# Designing an antibody against a sigma-70 region 4 domain

How can one binding surface accommodate both oily side chains and closely spaced charges of opposite sign? Burying a nonpolar group is usually favorable, but burying a charge costs hydration that a partner must repay. This site on a Mycobacteriaceae RNA polymerase sigma-70 region 4 domain-containing protein poses that problem to an antibody Fv.

Target sequence: MGRMRVAEAMAGLPEAHRAVLNRAYYLGWTTGKIAEDLGIAEVTVKSRLHDALHRLKLTLAATGCDTAPGT

Starting design: VH: EVQLVQSGAEVKKPGESLKISCKGSGYTFTLYLVGWVRQMPGKGLEWMGYIFALDSIIRYSEKFKVQVTISADKSISTAYLQWSSLKASDTAMYYCARYGGGVGDDNRMDVWGQGTLVTVSS VL: DIVMTQTPLSLSVTPGQPASISCRSSQSLLDDNGNNALHWYLQKPGQSPQLLIYEASNRASGVPDRFSGSGSGTDFTLKISRVEAEDVGVYYCMQNKHIPYTFGQGTKVEIK

A model of the two together, with the target as the first chain:
């Protein structure tokens, strides 16, 4: 259940952000492993992950609850 | 019950195209990497690359990057390895494997297909 | 590319005796979590490779406890405490720290 809602929210992210988040979330990889896989700097991975998680939280909050943070 | 089933053996001539397949079952195909490994006759294992079917991002060994194309069709849980023009030196056994097994992360080839023997000769 | 060097390349063992296979990498295989990105596979005659040991020292599901792995960084060892007839095949170490992922040359284990 949670994976299906997350998958829908992920579809709305930019491709570069989605690539990082999918590897962190579904593959369980570290930022260093993701950087090696995607051929980009680790600082870029961290930046994209931070922005992607922020955007995802906003999307899930908007679809799930008007007021509550925390899932 | 996790399985990878590959397409059957192929006998081809130089210059012909070929697309071999690797169908996954018993798991959510898109959430794992599928890699390809070559074994030339009497030789060891060579990593060719992998695909993450969820976003279709592919990583190749530079040795194989211009020789083959890796792809996947998520709708039928199938990964592919493809040549546009086969050479006799492409004669080998080709294995697909899933990266999984993870408590923690999916970092090893834990399930392998049965192999597809490709023979290229005149 | 990380070069993986196995020794010996061939091993002939009396049943019931131990066997030891060495694998050396040209670079450290320690990852960000302190785990070694080093795995051991067995290819039995006529079969696909199968995972034996992952992250240097962990046995894969269903692998008998006579198989053990050790080492860290650049030097790794696979040991079989008592070789059985079913252990015949080619053993490969493999690194997945850096692309391209690479295998060792393989060690053929036979029963004499």
């Amino acid at each position: 259940m949670g994976r299906m809602r997350v998958a829908e929210a992920m579809a709305g992210l930019p491709e570069a952000h989605r690539a990082v988040l999918n590897r962190a979330y579904y593959l369980g990889w570290t930022t260093g492993k993701i950087a090696e896989d995607l051929g980009i700097a680790e600082v870029t991975v961290k930046s994209r992950l931070h922005d992607a998680l922020h955007r995802l939280k906003l999307t899930l909050a908007a679809t799930g609850c008007d007021t509550a943070p925390g899932t | 019950e996790v399985q990878l089933v590959q397409s059957g053996a192929e006998v081809k001539k130089p210059g012909e195209s070929l697309k071999i397949s690797c169908k996954g079952s018993g798991y959510t195909f898109t959430l794992y990497l599928v890699g390809w490994v070559r074994q030339m006759p009497g030789k060891g294992l060579e990593w060719m690359g992998y695909i993450f079917a969820l976003d279709s991002i592919i990583r190749y060994s530079e040795k194989f990057k211009v020789q083959v194309t890796i792809s996947a069709d998520k709708s039928i849980s199938t990964a592919y390895l493809q040549w546009s023009s086969l050479k006799a030196s492409d004669t080998a056994m080709y294995y697909c494997a899933r990266y999984g097994g993870g408590v923690g992360d999916d970092n090893r080839m834990d399930v392998w297909g049965q192999g597809t023997l490709v023979t290229v000769s005149s | 590319d990380i070069v993986m060097t196995q020794t010996p390349l061939s091993l002939s063992v009396t049943p019931g005796q131990p066997a030891s296979i060495s694998c050396r990498s040209s670079q450290s295989l320690l990852d960000d979590n302190g785990n070694n990105a080093l795995h051991w596979y067995l290819q039995k005659p006529g079969q696909s490779p199968q995972l034996l040991i992952y992250e240097a020292s962990n046995r894969a599901s269903g692998v008998p406890d006579r198989f053990s792995g050790s080492g860290s960084g650049t030097d790794f060892t696979l040991k079989i405490s008592r070789v059985e007839a079913e252990d015949v095949g080619v053993y490969y170490c493999m690194q997945n720290k850096h692309i391209p992922y690479t295998f060792g040359q393989g060690t053929k284990v036979e029963i004499k």

Every structure and binding effect described here is computed, and none is measured. HC and LC denote the antibody's heavy and light chains, and numbering is sequential along each chain shown.

At the start, HC loops cover target Y26, L27 and W29 and reach the charged R23 and D37. LC loops meet a more polar stretch, including target T30, K33 and E36. Each candidate modifies the best design so far and is compared with it.

## The heavy-chain surface

What happens with HC L33->I in CDR-H1 and HC F52->L in CDR-H2?

Prediction: The candidate comes out far behind. HC L33 originally rests against target L27 and W29, and HC F52 against target N22, R23 and L27. Both replacements are hydrophobic, so shape probably matters, but no reliable pose emerges to show which substitution is responsible.

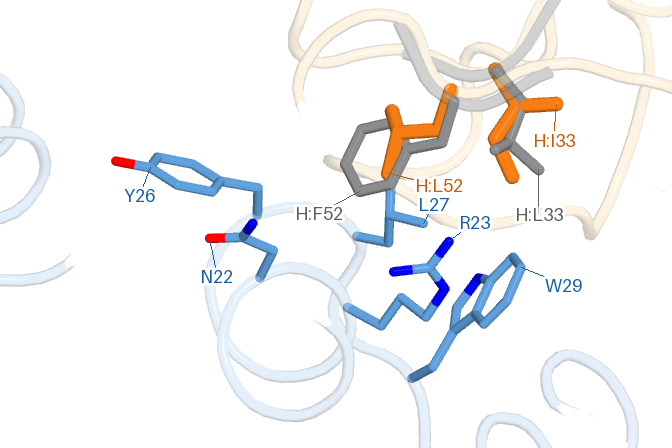
HC L33->I and F52->L overlaid on the earlier pose near target N22, R23, L27 and W29, with old side chains gray, new ones orange and target residues blue. In every panel, a dashed line is a polar contact in that particular model; the discussion ignores those that don't recur across predictions.

How do HC Y50->E in CDR-H2 and LC I99->T in CDR-L3 fare?

Prediction: They are expected to impair binding severely. HC Y50 touches and hydrogen-bonds to target D37, while the LC I99 backbone bonds to target E36. The new arrangement is uncertain, although a glutamate facing target D37 would plausibly be repelled.

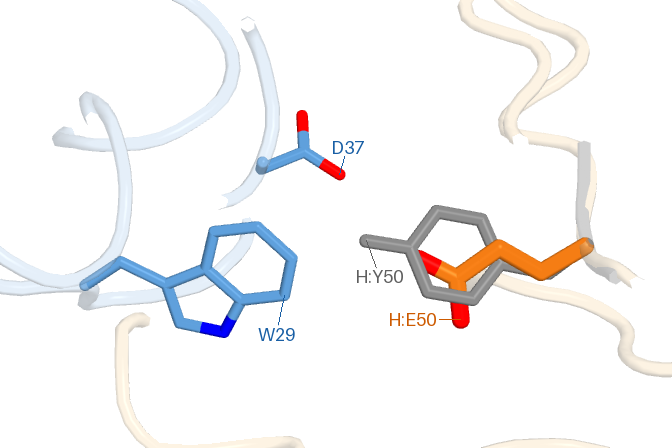
HC Y50->E overlaid on the earlier pose beside target W29 and D37.

Does HC V103->I, in CDR-H3, make a difference?

Prediction: It is neutral and is not kept. Neither side chain holds a steady contact with the target. Elsewhere, the hydrogen bond from LC H98 to target E36 disappears without evident cost.

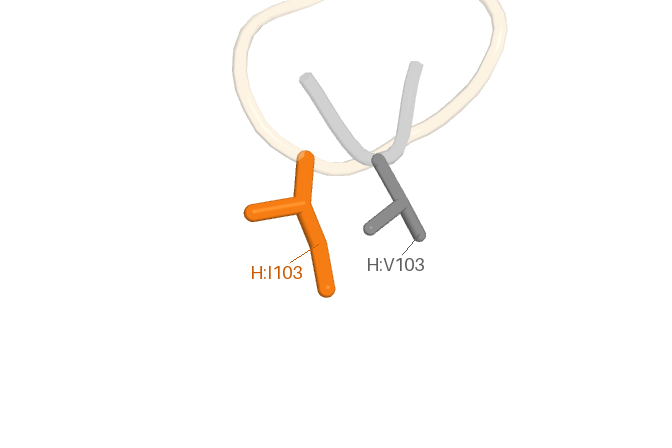
HC V103->I, with the old binder overlaid on the new pose and no target residue near enough to draw.

What if HC V103->I is paired with HC L31->Y in CDR-H1?

Prediction: The pair comes out ahead and becomes the best design so far. HC Y31 lies against target Y26, as the leucine did, and HC I103 grazes the same residue. Since the isoleucine alone is neutral, the tyrosine probably supplies the gain through aromatic packing, though the two may cooperate.

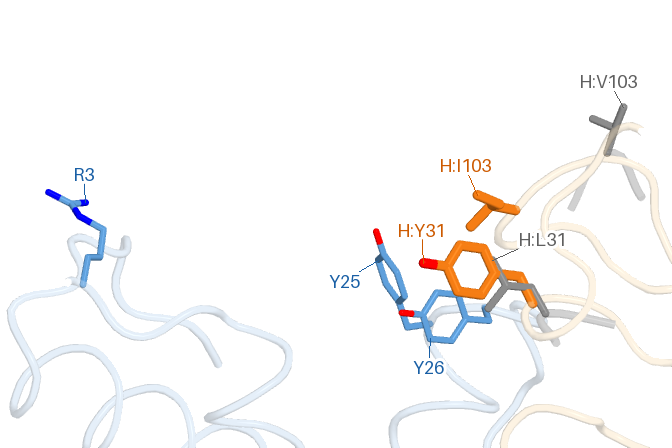
HC L31->Y and V103->I near target R3, Y25 and Y26.

What follows from HC F52->D together with HC D105->G in CDR-H3?

Prediction: The combination is strongly deleterious. Beforehand, HC F52 covers target N22, R23 and L27, while HC D105 only brushes L27. The candidate cannot be placed reliably. Exchanging a packed ring for a charge is a likely cause, but a more flexible CDR-H3 could contribute.

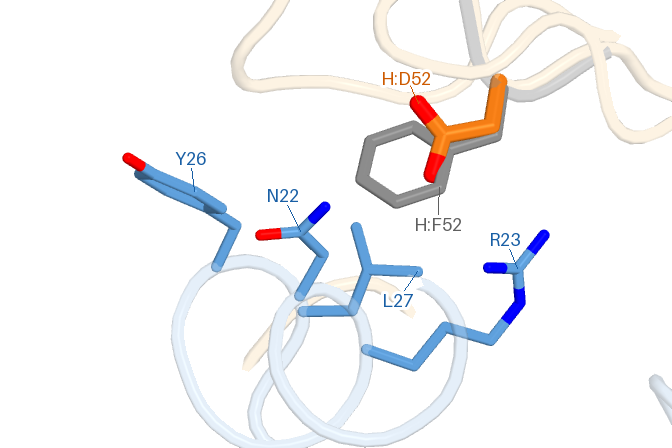
HC F52->D overlaid on the earlier pose among target N22, R23, Y26 and L27.

What does HC I57->T do in CDR-H2?

Prediction: It is beneficial and is carried forward. Isoleucine simply leans on target R23, whereas threonine hydrogen-bonds to it, so a small polar group seems to suit this spot. The gain comes despite HC R59 nearing the like-charged target R23, and despite lost contacts from HC L33, Y50 and F52 to target W29, D37 and R23, respectively.

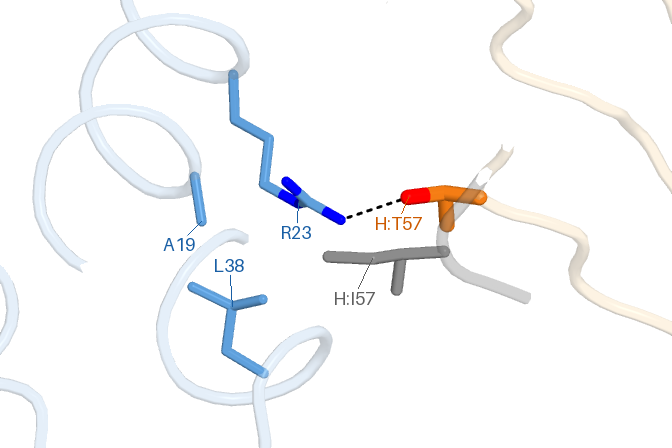
HC I57->T beside target A19, R23 and L38.

## CDR-H1 and CDR-L1

How does the design respond to HC Y31->N with LC D32->I in CDR-L1?

Prediction: It falls far behind. HC N31 still meets target Y26. LC D32 had hydrogen bonds to target T30 and the G32 backbone, but isoleucine merely skims target E42. CDR-H3 also loses packing against target Y26 and backbone bonds to Y26 and L27, so the disturbance appears to spread beyond either substitution.

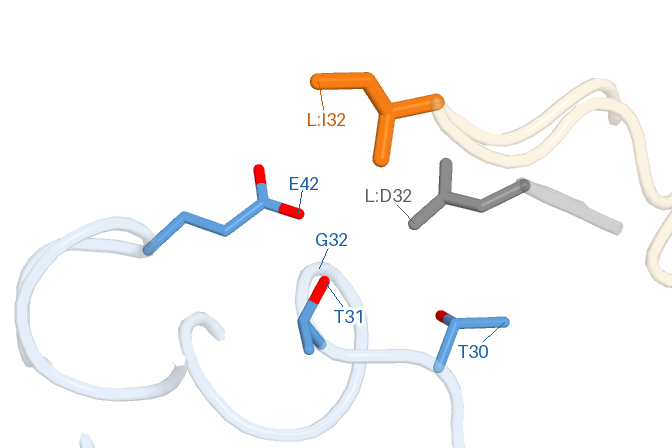
LC D32->I near target T30, T31, G32 and E42.

And HC L33->K by itself?

Prediction: It is very harmful. The leucine sits against target L27, and the lysine version has no dependable pose. A charge is probably too costly to bury against this nonpolar side chain.

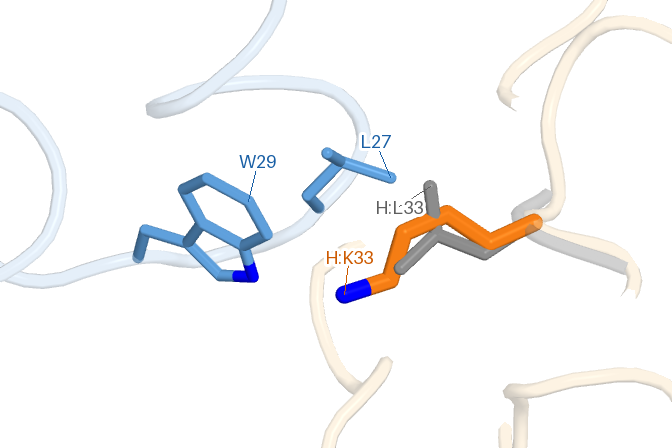
HC L33->K overlaid on the earlier pose beside target L27 and W29.

What is the effect of LC N33->V in CDR-L1?

Prediction: The substitution is harmless, but is not retained. Valine settles against target T30, which asparagine only brushes. Closer contact does not by itself make a better design.

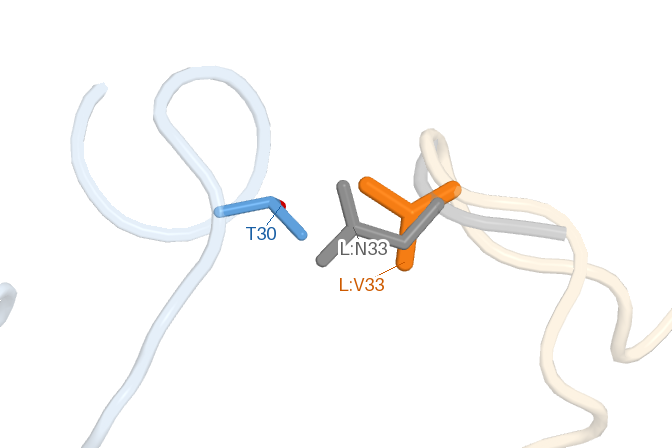
LC N33->V next to target T30.

## CDR-H2 and the CDR-H3 backbone

Where do HC D55->Y and HC G104->F leave the design?

Prediction: It comes out far behind. HC D55 normally forms a salt bridge with target R23, and HC G104 bonds backbone to backbone with target Y26. Tyrosine removes the charge and phenylalanine may crowd the backbone, but there is no trustworthy pose to check either idea against.

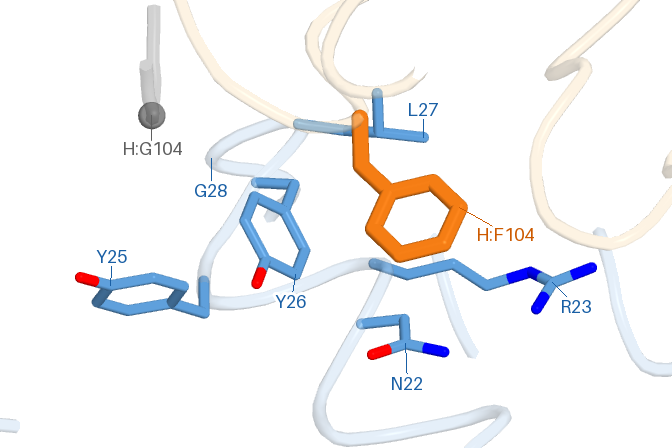
HC G104->F overlaid on the earlier pose near target Y25, Y26, L27 and G28.

What about HC D55->G alone?

Prediction: Binding is expected to be greatly impaired. Glycine cannot form the salt bridge to target R23, and the complex is again uncertain. This isolates HC D55 as important, most likely for the negative charge that both glycine and tyrosine lack.

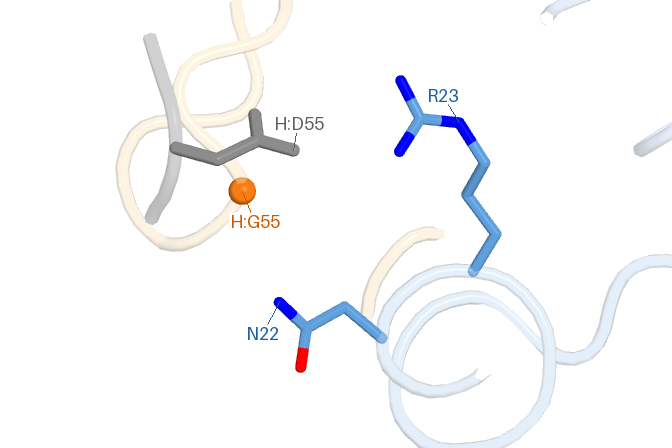
HC D55->G overlaid on the earlier pose beside target N22 and R23.

## The light-chain edge and the heavy-chain loops

How does HC I103->L combine with LC D32->T?

Prediction: The pair is deleterious. HC residue 103 shifts its packing from target Y26 to Y25, and LC T32 only grazes target T30, without the aspartate's hydrogen bonds. Backbone bonds from HC G104 and D106 to target Y26 and L27 vanish too, suggesting that CDR-H3 sits less well.

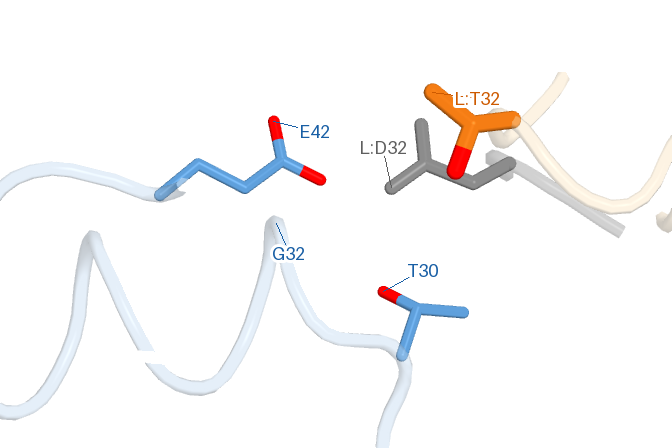
LC D32->T near target T30, G32 and E42.

What comes of HC R59->K in CDR-H2 with LC D32->R?

Prediction: Together they are strongly harmful. HC R59 holds target D37 through a salt bridge and a hydrogen bond to its backbone, while LC D32 bonds to target T30 and G32. An arginine near target E42 might look attractive, yet no reliable pose results. Its bulk, or lysine's more limited hydrogen bonding, could be responsible.

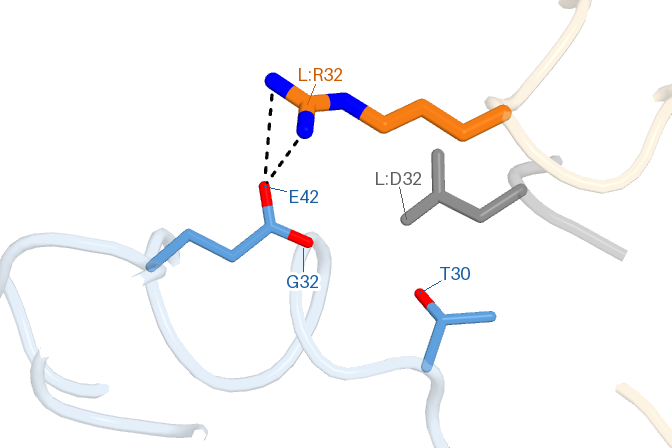
LC D32->R beside target T30, G32 and E42.

What happens with LC D32->S and, in CDR-L3, LC Y101->V?

Prediction: The candidate comes out behind. Serine keeps only a faint touch on target T30, and valine gives up the tyrosine's hydrogen bond to target K33. New packing between LC I99 and target D37 apparently does not compensate.

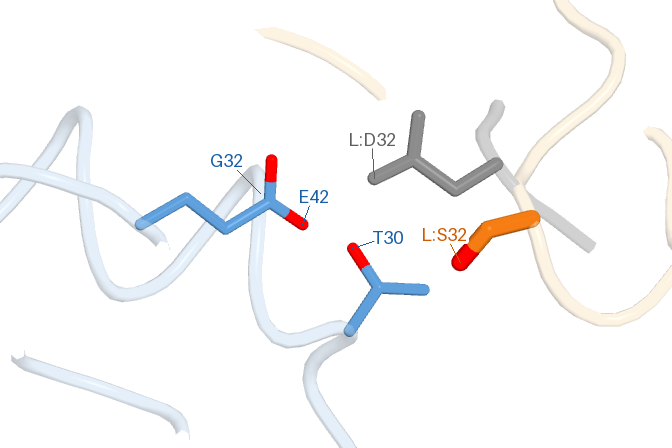
LC D32->S near target T30, G32 and E42.

How do HC D106->G in CDR-H3 and LC D31->E in CDR-L1 fare?

Prediction: They are expected to improve binding, and both are carried forward. Glycine loses the aspartate's packing against target L27 but preserves the backbone bond. LC E31 just reaches target K33, where LC D31 had no steady contact. HC I103 gains packing against target Y25, and LC N33 against target T30. The loops may settle more comfortably, though neither substitution can be credited alone.

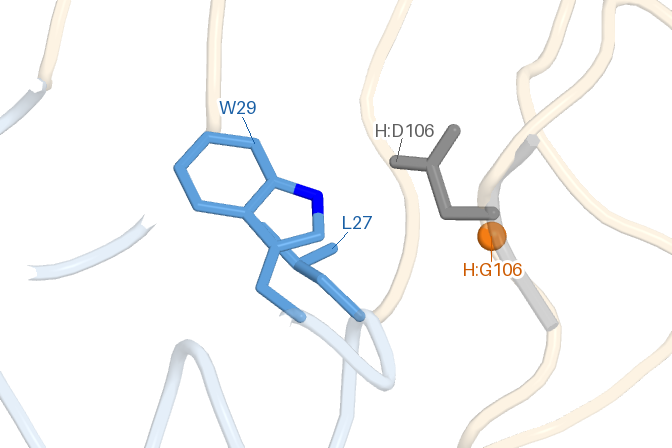
HC D106->G beside target L27 and W29.

What does HC I103->H do alongside LC D32->Y?

Prediction: The combination is harmful. HC I103 covers target Y25 and Y26, whereas histidine only skims target G28, and HC G104 loses its backbone bonds to both tyrosines. LC D32, by now merely close to the like-charged target E42, gives way to a ring lying on target G32. HC Y50 trades packing against target W29 for a bond to D37. The CDR-H3 losses plausibly outweigh these gains.

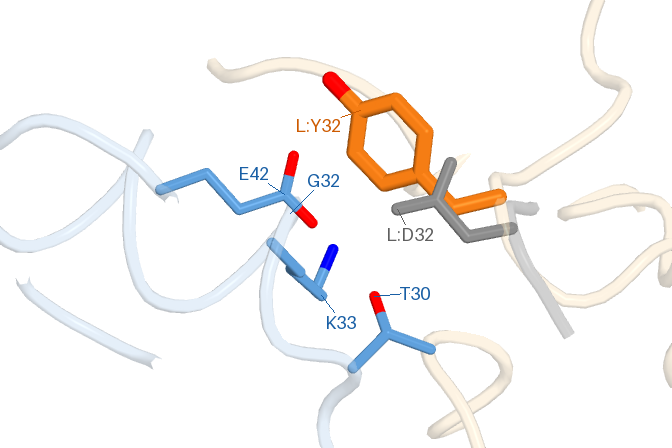
LC D32->Y near target T30, G32, K33 and E42.

Where does a candidate with HC Y31->W and HC R59->D land?

Prediction: It lands far behind. Tryptophan maintains the contact with target Y26, but HC D59 confronts target D37 with a like charge in place of a salt bridge. That repulsion is the likelier cause, even though HC Y50 regains its hydrogen bond to target D37.

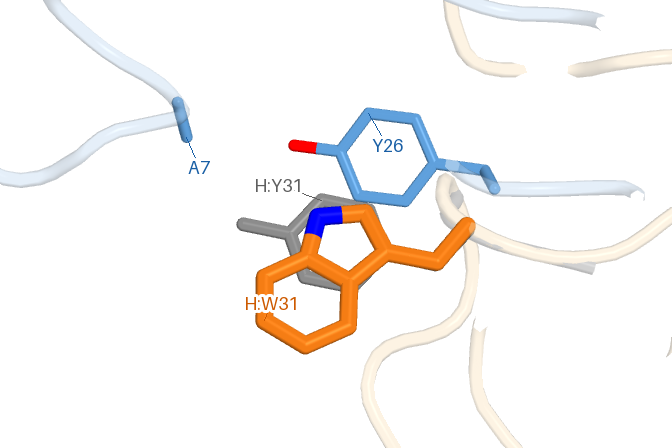
HC Y31->W beside target A7 and Y26.

What if HC I103->F accompanies LC D32->S?

Prediction: The pair is neutral and is not adopted. Phenylalanine keeps the packing against target Y25 and Y26 and adds R3, while HC G104 loses its bond to target Y25. Serine removes the charge near target E42 and brushes T30. These effects may be small, or they may cancel.

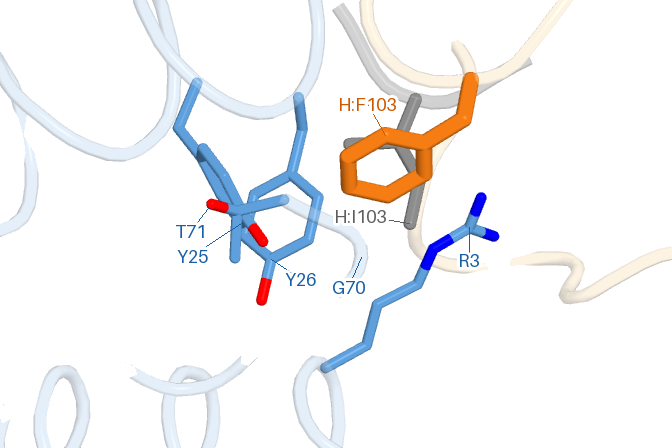
HC I103->F among target R3, Y25, Y26, G70 and T71.

## The whole interface

The best design overall carries HC L31->Y, I57->T, V103->I and D106->G, plus LC D31->E. It comes out far ahead of the start in the prediction, and its interface is modelled with confidence.

Final design: VH: EVQLVQSGAEVKKPGESLKISCKGSGYTFTYYLVGWVRQMPGKGLEWMGYIFALDSTIRYSEKFKVQVTISADKSISTAYLQWSSLKASDTAMYYCARYGGGIGDGNRMDVWGQGTLVTVSS VL: DIVMTQTPLSLSVTPGQPASISCRSSQSLLEDNGNNALHWYLQKPGQSPQLLIYEASNRASGVPDRFSGSGSGTDFTLKISRVEAEDVGVYYCMQNKHIPYTFGQGTKVEIK

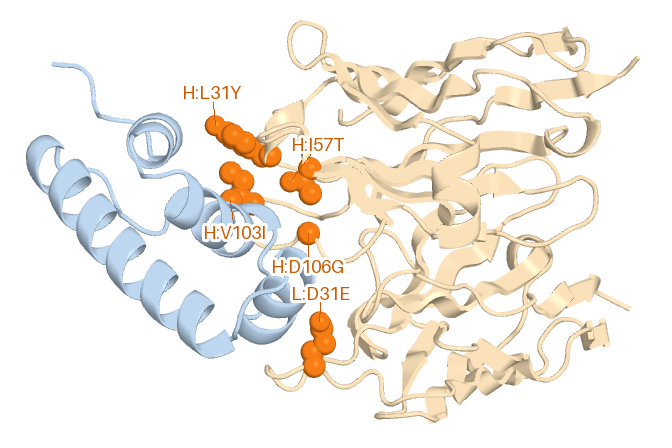
The final complex, with the target pale blue, the binder pale orange and side chains that differ from the start as orange spheres.

What does this target want from a binder? The predictions favor a hydrophobic center, with HC L33 and F52 against target L27, and HC L54 and an aromatic HC Y31 against target Y26. A sizeable nonpolar side chain at HC 103 covers target Y25 and Y26, while glycines at HC 104 and 106 bond to the target backbone.

Around that center, they favor matched polar partners: an acidic HC D55 and a hydroxyl-bearing HC T57 for target R23, and HC R59 for target D37. LC Y101 and H98 supply hydrogen bonds to target K33 and E36. The preference at LC 32 is less certain, because it is never changed alone and serine is tolerated in one pairing.

The predictions argue against putting charge in the hydrophobic center, removing the acid at HC 55 or facing target D37 with another acid. They also disfavor combinations that pull the CDR-H3 backbone away from target Y26 and L27.